# Shaping a nanobody against a TfoX/Sxy protein

The target is a TfoX/Sxy family protein from Acuticoccus, possibly a single domain of it. Its site combines several strands with neighboring loops and is rich in aromatic and methionine side chains, with arginines nearby.

Target sequence: MDEADLQDLFAPFGPVTVNRMFGGKGVWADGVMIALVAYGELYMKTDAANAPMFEGEAPFSFRRGEKTITTNLVKLPAACFDDADMLVRYAASSLEAARRSAAKKPPRRARRGVRKER

Starting nanobody: QVQLQESGGGLVQAGGSLRLSCAASGRTDDITAYAWFRQTPGKEREFVAAILLDFDATLYADSVKGRLTISRGNAKNTVSLQMNVLKPDDTAVYYCAAQSARGYRSTEYWGQGTQVTVSS

Predicted starting complex, target first:
Amino acid sequence: MDEADLQDLFAPFGPVTVNRMFGGKGVWADGVMIALVAYGELYMKTDAANAPMFEGEAPFSFRRGEKTITTNLVKLPAACFDDADMLVRYAASSLEAARRSAAKKPPRRARRGVRKER
Amino acid sequence: QVQLQESGGGLVQAGGSLRLSCAASGRTDDITAYAWFRQTPGKEREFVAAILLDFDATLYADSVKGRLTISRGNAKNTVSLQMNVLKPDDTAVYYCAAQSARGYRSTEYWGQGTQVTVSS
Repeated sequence: MDEADLQDLFAPFGPVTVNRMFGGKGVWADGVMIALVAYGELYMKTDAANAPMFEGEAPFSFRRGEKTITTNLVKLPAACFDDADMLVRYAASSLEAARRSAAKKPPRRARRGVRKER
Repeated sequence: QVQLQESGGGLVQAGGSLRLSCAASGRTDDITAYAWFRQTPGKEREFVAAILLDFDATLYADSVKGRLTISRGNAKNTVSLQMNVLKPDDTAVYYCAAQSARGYRSTEYWGQGTQVTVSS
């Protein structure tokens, strides 16, 4: 799934920016990451508020030693690829989840704030 | 500017192990991901493994799954690639990479590479 495919998919929702991530792609709307493309699949940001919408869909998971770690990124339902109204509802829910996550995040050293170039 | 220095490459027999290391310096506070790629002559650079720091998650190419492990190193701003059960097909130049993000914009930084040669 390339950048053009993602921009076409999300067009009913609004403009998105796609950046390359190693091993995948990040999908951004309004300054926050709302989705990850990994292993050829599209995973949407979720939290407790929107997780019920994704019931039955596979989360993005990975191995750490012998354990499987499950994330809060969940596969976009297949119907969203053919239903623009559904796509809009799901994408909007992930934007709100990403906004809630950003608002709760304790500053991890605030990343030094803005630094002016010399 | 982020500078990356790889180490740990060399010659090893098939079935053996190597541990690659990569140290990042410069403006490292905004790094959001580290990765390893590899390249054989006449082929394009191939993704091997990544750590996505924002998700505390790792990704692997299918060809290396279960044999190669990416992890944060013991020293600050380092990443390692543990390579087990090596095969001649793993022979390549291995590149460390880092992604630095500022909002939706990102910059990729690359090391100069370290040679891994696996003899049969």

All structures here are models, and every effect on binding is a prediction made by scoring them, with nothing measured. Numbering runs sequentially along each chain, without an antibody scheme, and residues belong to the nanobody unless marked as the target's. Each trial is compared with the template, the best design so far.

## Around the target's F22

In the starting model, target F22 projects from a loop and meets A33 and A35 of CDR1, framework F37 and F47, A50 of CDR2, and A97, Q99 and E108 of CDR3.

The first trial combines A33→M, D56→N and A97→D, and is strongly disfavored by the calculation. No reliable complex emerges, so explanations are inferences from the template. Both alanines touch target F22, where methionine may crowd the ring and aspartate would bury a charge. In CDR2, neutral asparagine cannot keep D56's salt bridge to target R64.

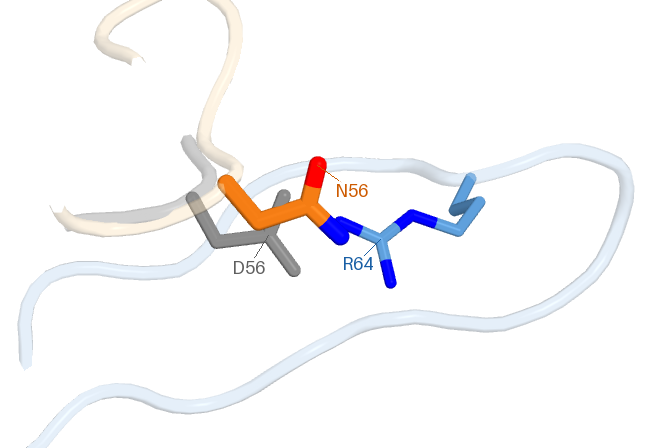
D56→N laid onto the template's pose near target R64, with the old side chain gray, the new one orange and target residues blue. Throughout, dashed lines are the polar contacts of just the one model drawn; some don't hold up in repeat predictions, and the text doesn't count them.

With A33→S, A50→L and CDR3's A98→D, the design ranks far worse, again without a dependable pose. A33 and A50 line the space for target F22, while A98 only grazes it. Added bulk or polarity could each be at fault.

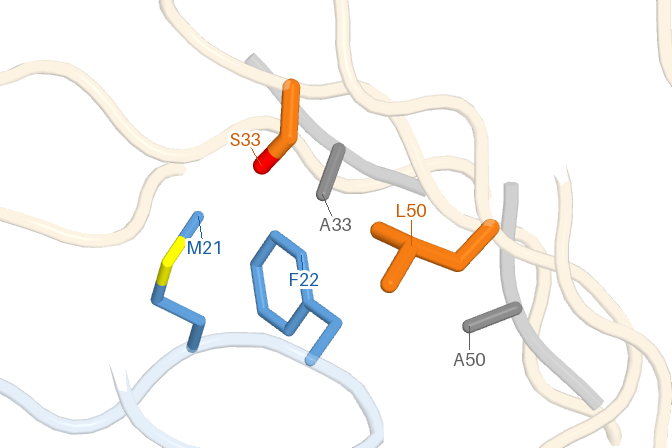
A50→L and A33→S beside target M21 and F22.

Next come Y34→W in CDR1 and L52→T and L59→I in CDR2, a variant predicted to bind much worse. Its placement is uncertain. In the template, Y34 skims target F22, L52 rests against target M21 and L36, and L59 covers target G23, Y39 and F60. Threonine's polarity or isoleucine's different branching may suit these surfaces poorly.

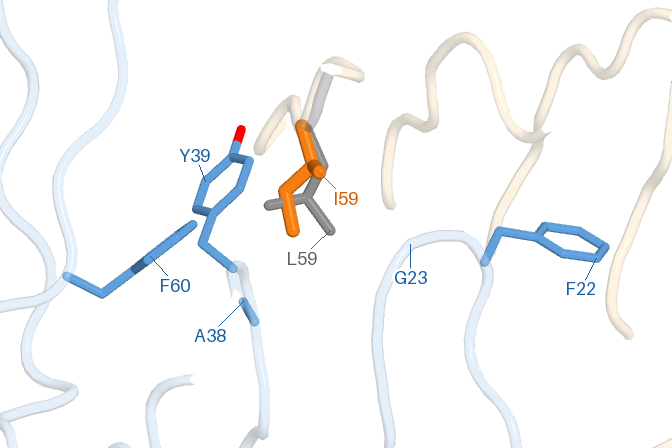
L59→I laid onto the template's pose among target F22, G23, A38, Y39 and F60.

## The rim and the CDR3 side

D29→E ranks about the same as the template. This CDR1 residue trades a glancing contact with target R109 for one with target R108, so the longer acid finds no firm partner.

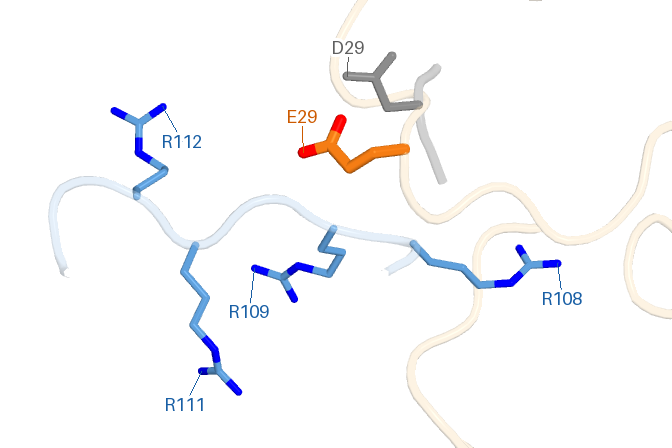
D29→E near target R108, R109, R111 and R112.

The pair A57→N and S106→G is expected to be a far weaker binder, and the model cannot place it convincingly. A57, in CDR2, originally lies against target F60 and F62, an awkward setting for a polar amide. S106 only brushes target N19 and R20, though glycine could loosen CDR3.

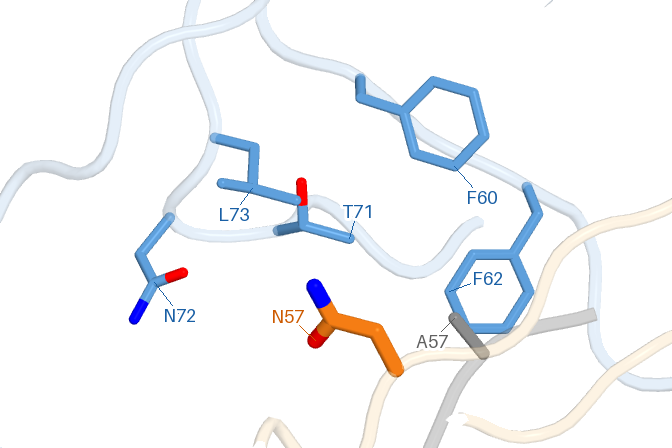
A57→N with target F60, F62, T71, N72 and L73.

Introducing A33→Y, A35→W and E108→M is predicted to destabilize the complex severely. No trustworthy pose results. All three original residues contact target F22, and large rings in place of the alanines plausibly fill the space it needs.

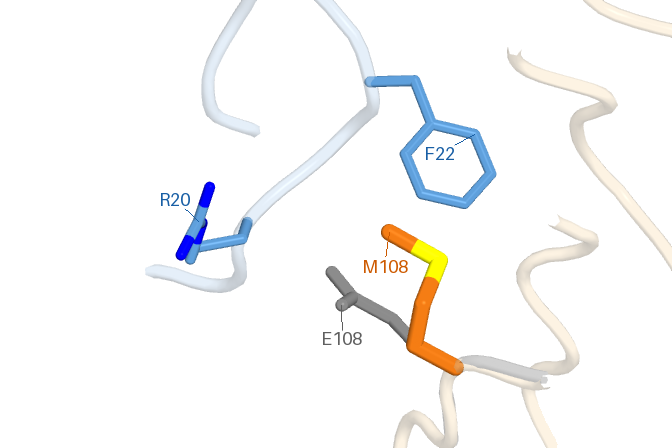
E108→M laid onto the template's pose beside target R20 and F22.

## CDR2 and the hydrophobic strands

L52→V with T58→A is predicted to bind far better. Valine keeps the contact with target M21 but gives up target L36, while A58 settles against target F62, which threonine only skimmed. F55, already touching target M33 and L73, gains target A35 and L36, and framework T69 reaches target R64. L59 loses target Y39 and F60.

Smaller side chains may let CDR2 seat more closely, although neither substitution can take the credit alone. Both carry forward into the new template.

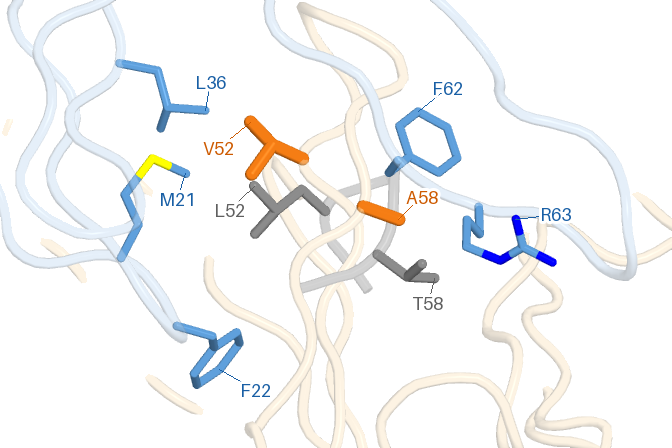
L52→V and T58→A with target M21, F22, L36, F62 and R63.

A33→S plus A57→I ranks worse. Serine largely withdraws from target F22. Isoleucine adds target F62 to the alanine's contact with target F60, L59 recovers target Y39 and F60, and D56 gains a backbone hydrogen bond to target R64. However, F55 loses target A35, L36 and L73, suggesting that local gains come at the expense of its seat.

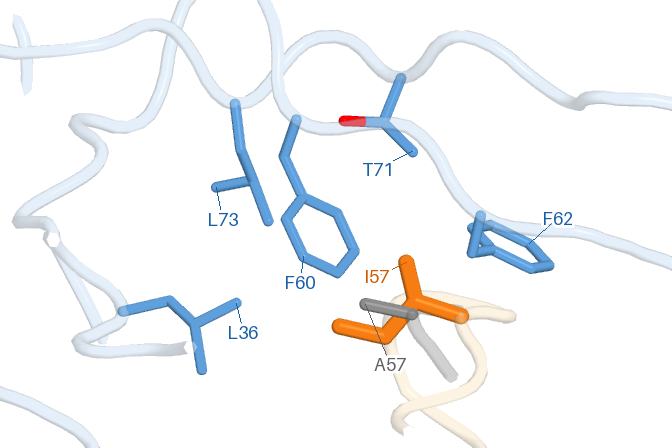
A57→I among target L36, F60, F62, T71 and L73.

The calculation strongly disfavors F55→I, A58→F and Q99→S together. F55 spans target M33, A35, L36, K45 and L73, whereas isoleucine retains only target L73. F58 keeps target F62 and reaches target R64, which T69 loses. S99 preserves glutamine's contact with target F22 and its hydrogen bond to the target R20 backbone. Losing the broad ring at 55 is the likeliest cause, though it is not isolated.

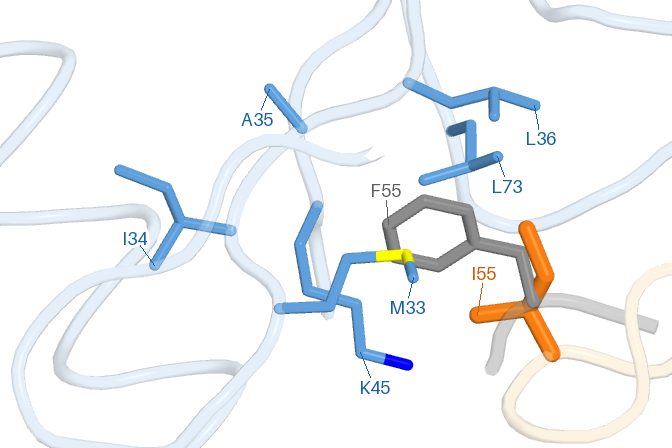
F55→I with target M33, I34, A35, L36, K45 and L73.

## The patch around the target's W28 and M33

A variant carrying T32→Y, D56→Y and A57→S is expected to be a weaker binder. In CDR1, Y32 extends threonine's contact with target W28 to target M21 and M33, but neighboring A33 loses target F22. Y56 makes only fleeting contacts, and S57 stays against target F60. The extra reach may not repay a looser hold on target F22 and a hydroxyl beside an aromatic ring.

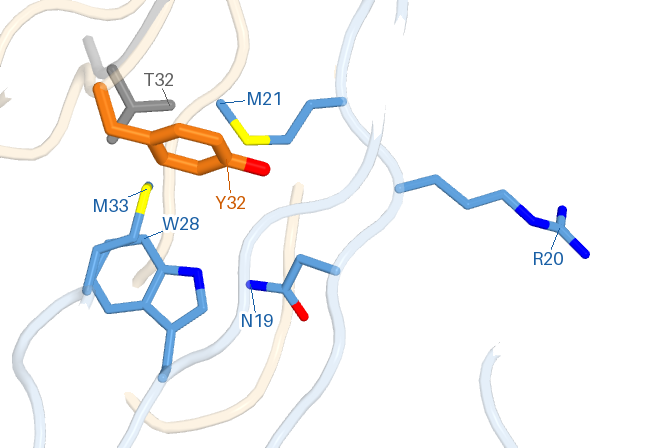
T32→Y with target N19, R20, M21, W28 and M33.

D54→F, D56→Q and Q99→N leave predicted binding essentially unchanged, so the template stays. In CDR2, F54 turns a marginal position into contacts with target M33 and A98, while Q56 remains peripheral. N99 still touches target F22 but loses the hydrogen bond to the target R20 backbone. Gains and losses may cancel.

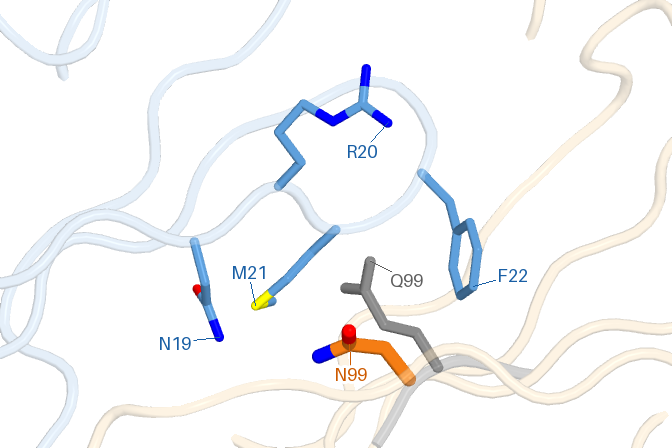
Q99→N beside target N19, R20, M21 and F22.

T32→I with Q99→W is predicted to bind worse. Isoleucine touches target W28 just as threonine does. Tryptophan keeps target F22 and adds target M21, but forfeits the hydrogen bond to target R20. Elsewhere, L59 loses target G23 and Y104 loses target T17. Since the N99 variant lacks that bond without a net penalty, bulk may be the greater problem.

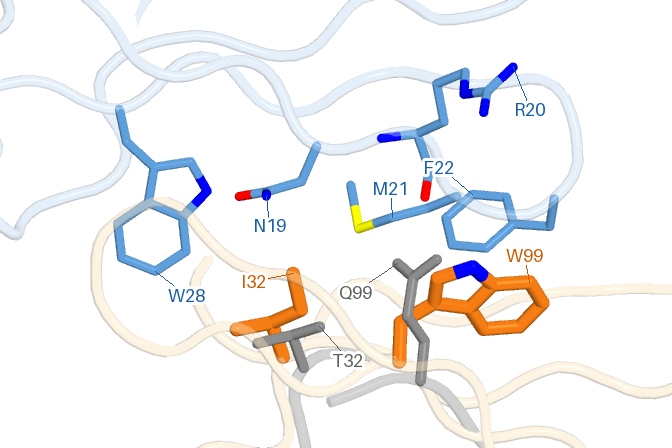
Q99→W and T32→I with target N19, R20, M21, F22 and W28.

On its own, A101→M is favored by the calculation. This CDR3 alanine scarcely reaches target N19 and W28, whereas methionine lies against both, and V52 gains target M33. A long, flexible, nonpolar side chain seems well suited to covering the tryptophan ring. M101 joins the template.

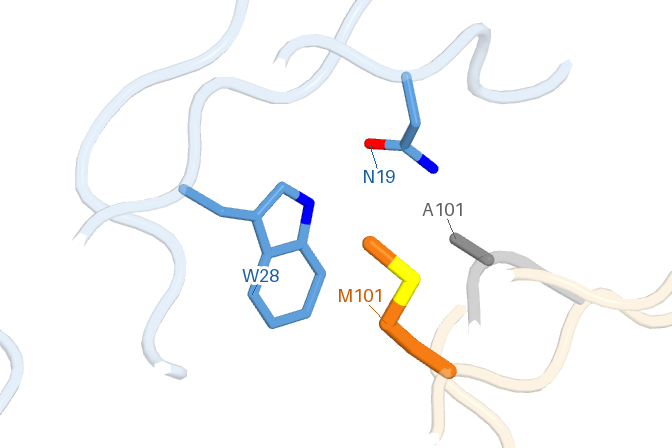
A101→M beside target N19 and W28.

## The flanks of the target's F22 loop

Y34→L, Q99→K and S106→I together are predicted to stabilize the complex. L34, like tyrosine, only grazes target F22. K99 drops a hydrogen bond to target N19 but keeps target F22 and the bond to the target R20 backbone. I106 makes firm contact with target N19, which serine only brushed and M101 now leaves.

Elsewhere, T32 gains target M21, D54 gains target M33 and L59 regains target Y39, while V52 loses target M21 and D56 loses a salt bridge to target R64. The benefit cannot be assigned to one substitution, and all three enter the template.

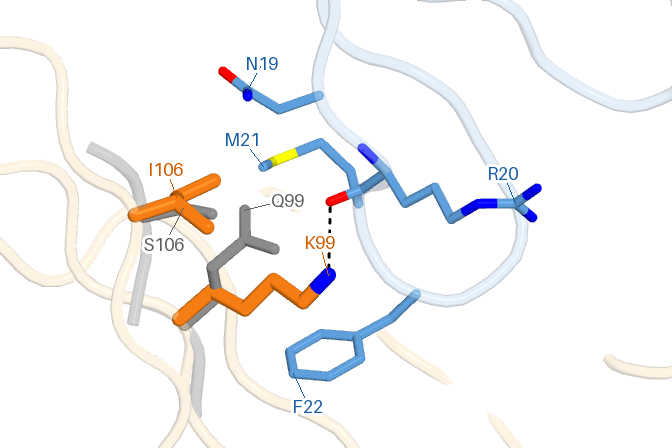
Q99→K and S106→I with target N19, R20, M21 and F22.

L34→P alone ranks worse. Leucine's slight contact with target F22 disappears, but the wider losses are more telling: T32 leaves target W28, A33 leaves target F22 and L59 leaves target A38. Proline lacks a backbone NH and restricts the chain, so it probably distorts the segment that positions those CDR1 neighbors.

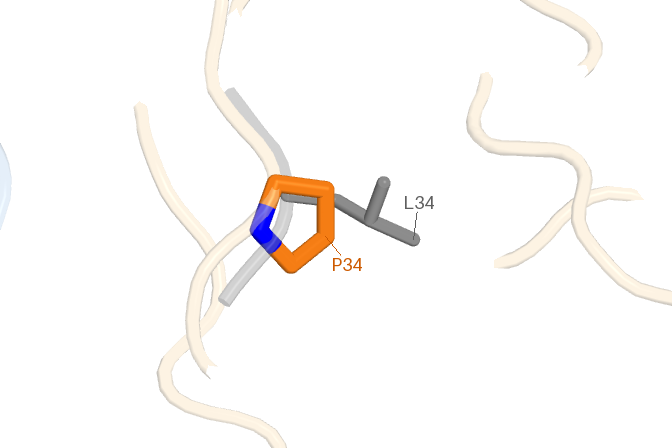
L34→P, with no target residue close enough to be drawn.

Combining D29→E, L59→H and M101→L is disfavored by the calculation. E29 now forms a salt bridge with target R109, and L101 keeps methionine's contact with target W28. H59 hydrogen-bonds to the target F22 backbone and retains target Y39, but surrenders leucine's contacts with target G23, A38 and F60. New polar bonds apparently fail to replace that nonpolar coverage, although L101 could also contribute.

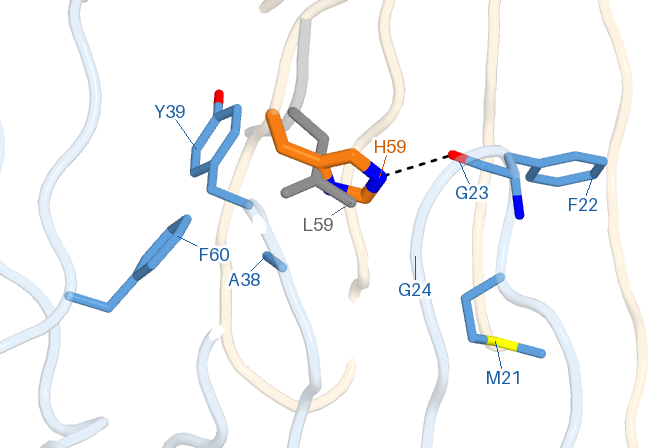
L59→H with target M21, F22, G23, G24, A38, Y39 and F60.

## The whole interface

The best design carries Y34→L, L52→V, T58→A, Q99→K, A101→M and S106→I. It is predicted to bind far better than the starting nanobody, and its modelled interface is confident.

Final nanobody: QVQLQESGGGLVQAGGSLRLSCAASGRTDDITALAWFRQTPGKEREFVAAIVLDFDAALYADSVKGRLTISRGNAKNTVSLQMNVLKPDDTAVYYCAAKSMRGYRITEYWGQGTQVTVSS

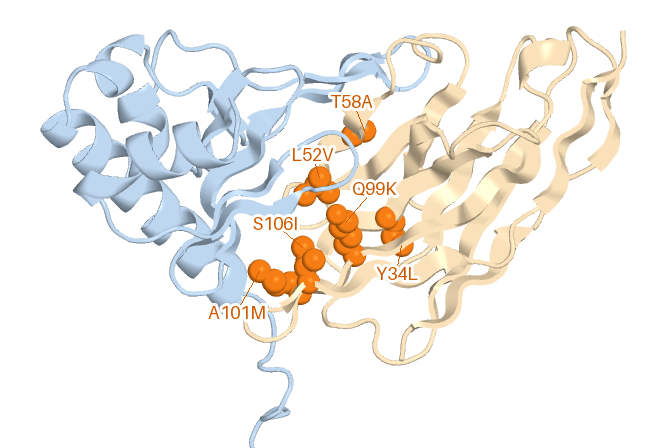
The final complex, with the target pale blue, the nanobody pale orange and side chains that differ from the start as orange spheres.

The predictions favor a pocket for target F22 built from small alanines at 33, 35, 50 and 97, backed by F37, F47 and E108. Along CDR2, they favor an aromatic F55 across the target's hydrophobic strands, compact V52, A57 and A58, and leucine at 59 over target G23, A38, Y39 and F60. In CDR3, they favor methionine at 101 against target W28 and, as part of a combination, isoleucine at 106 against target N19 and a slender lysine at 99 reaching the target R20 backbone.

The calculation argues against proline at 34 and, with less certainty because the substitutions came in groups, against bulk or charge in the pocket, tryptophan at 99, and trading the nonpolar coverage of F55 or L59 for contacts elsewhere.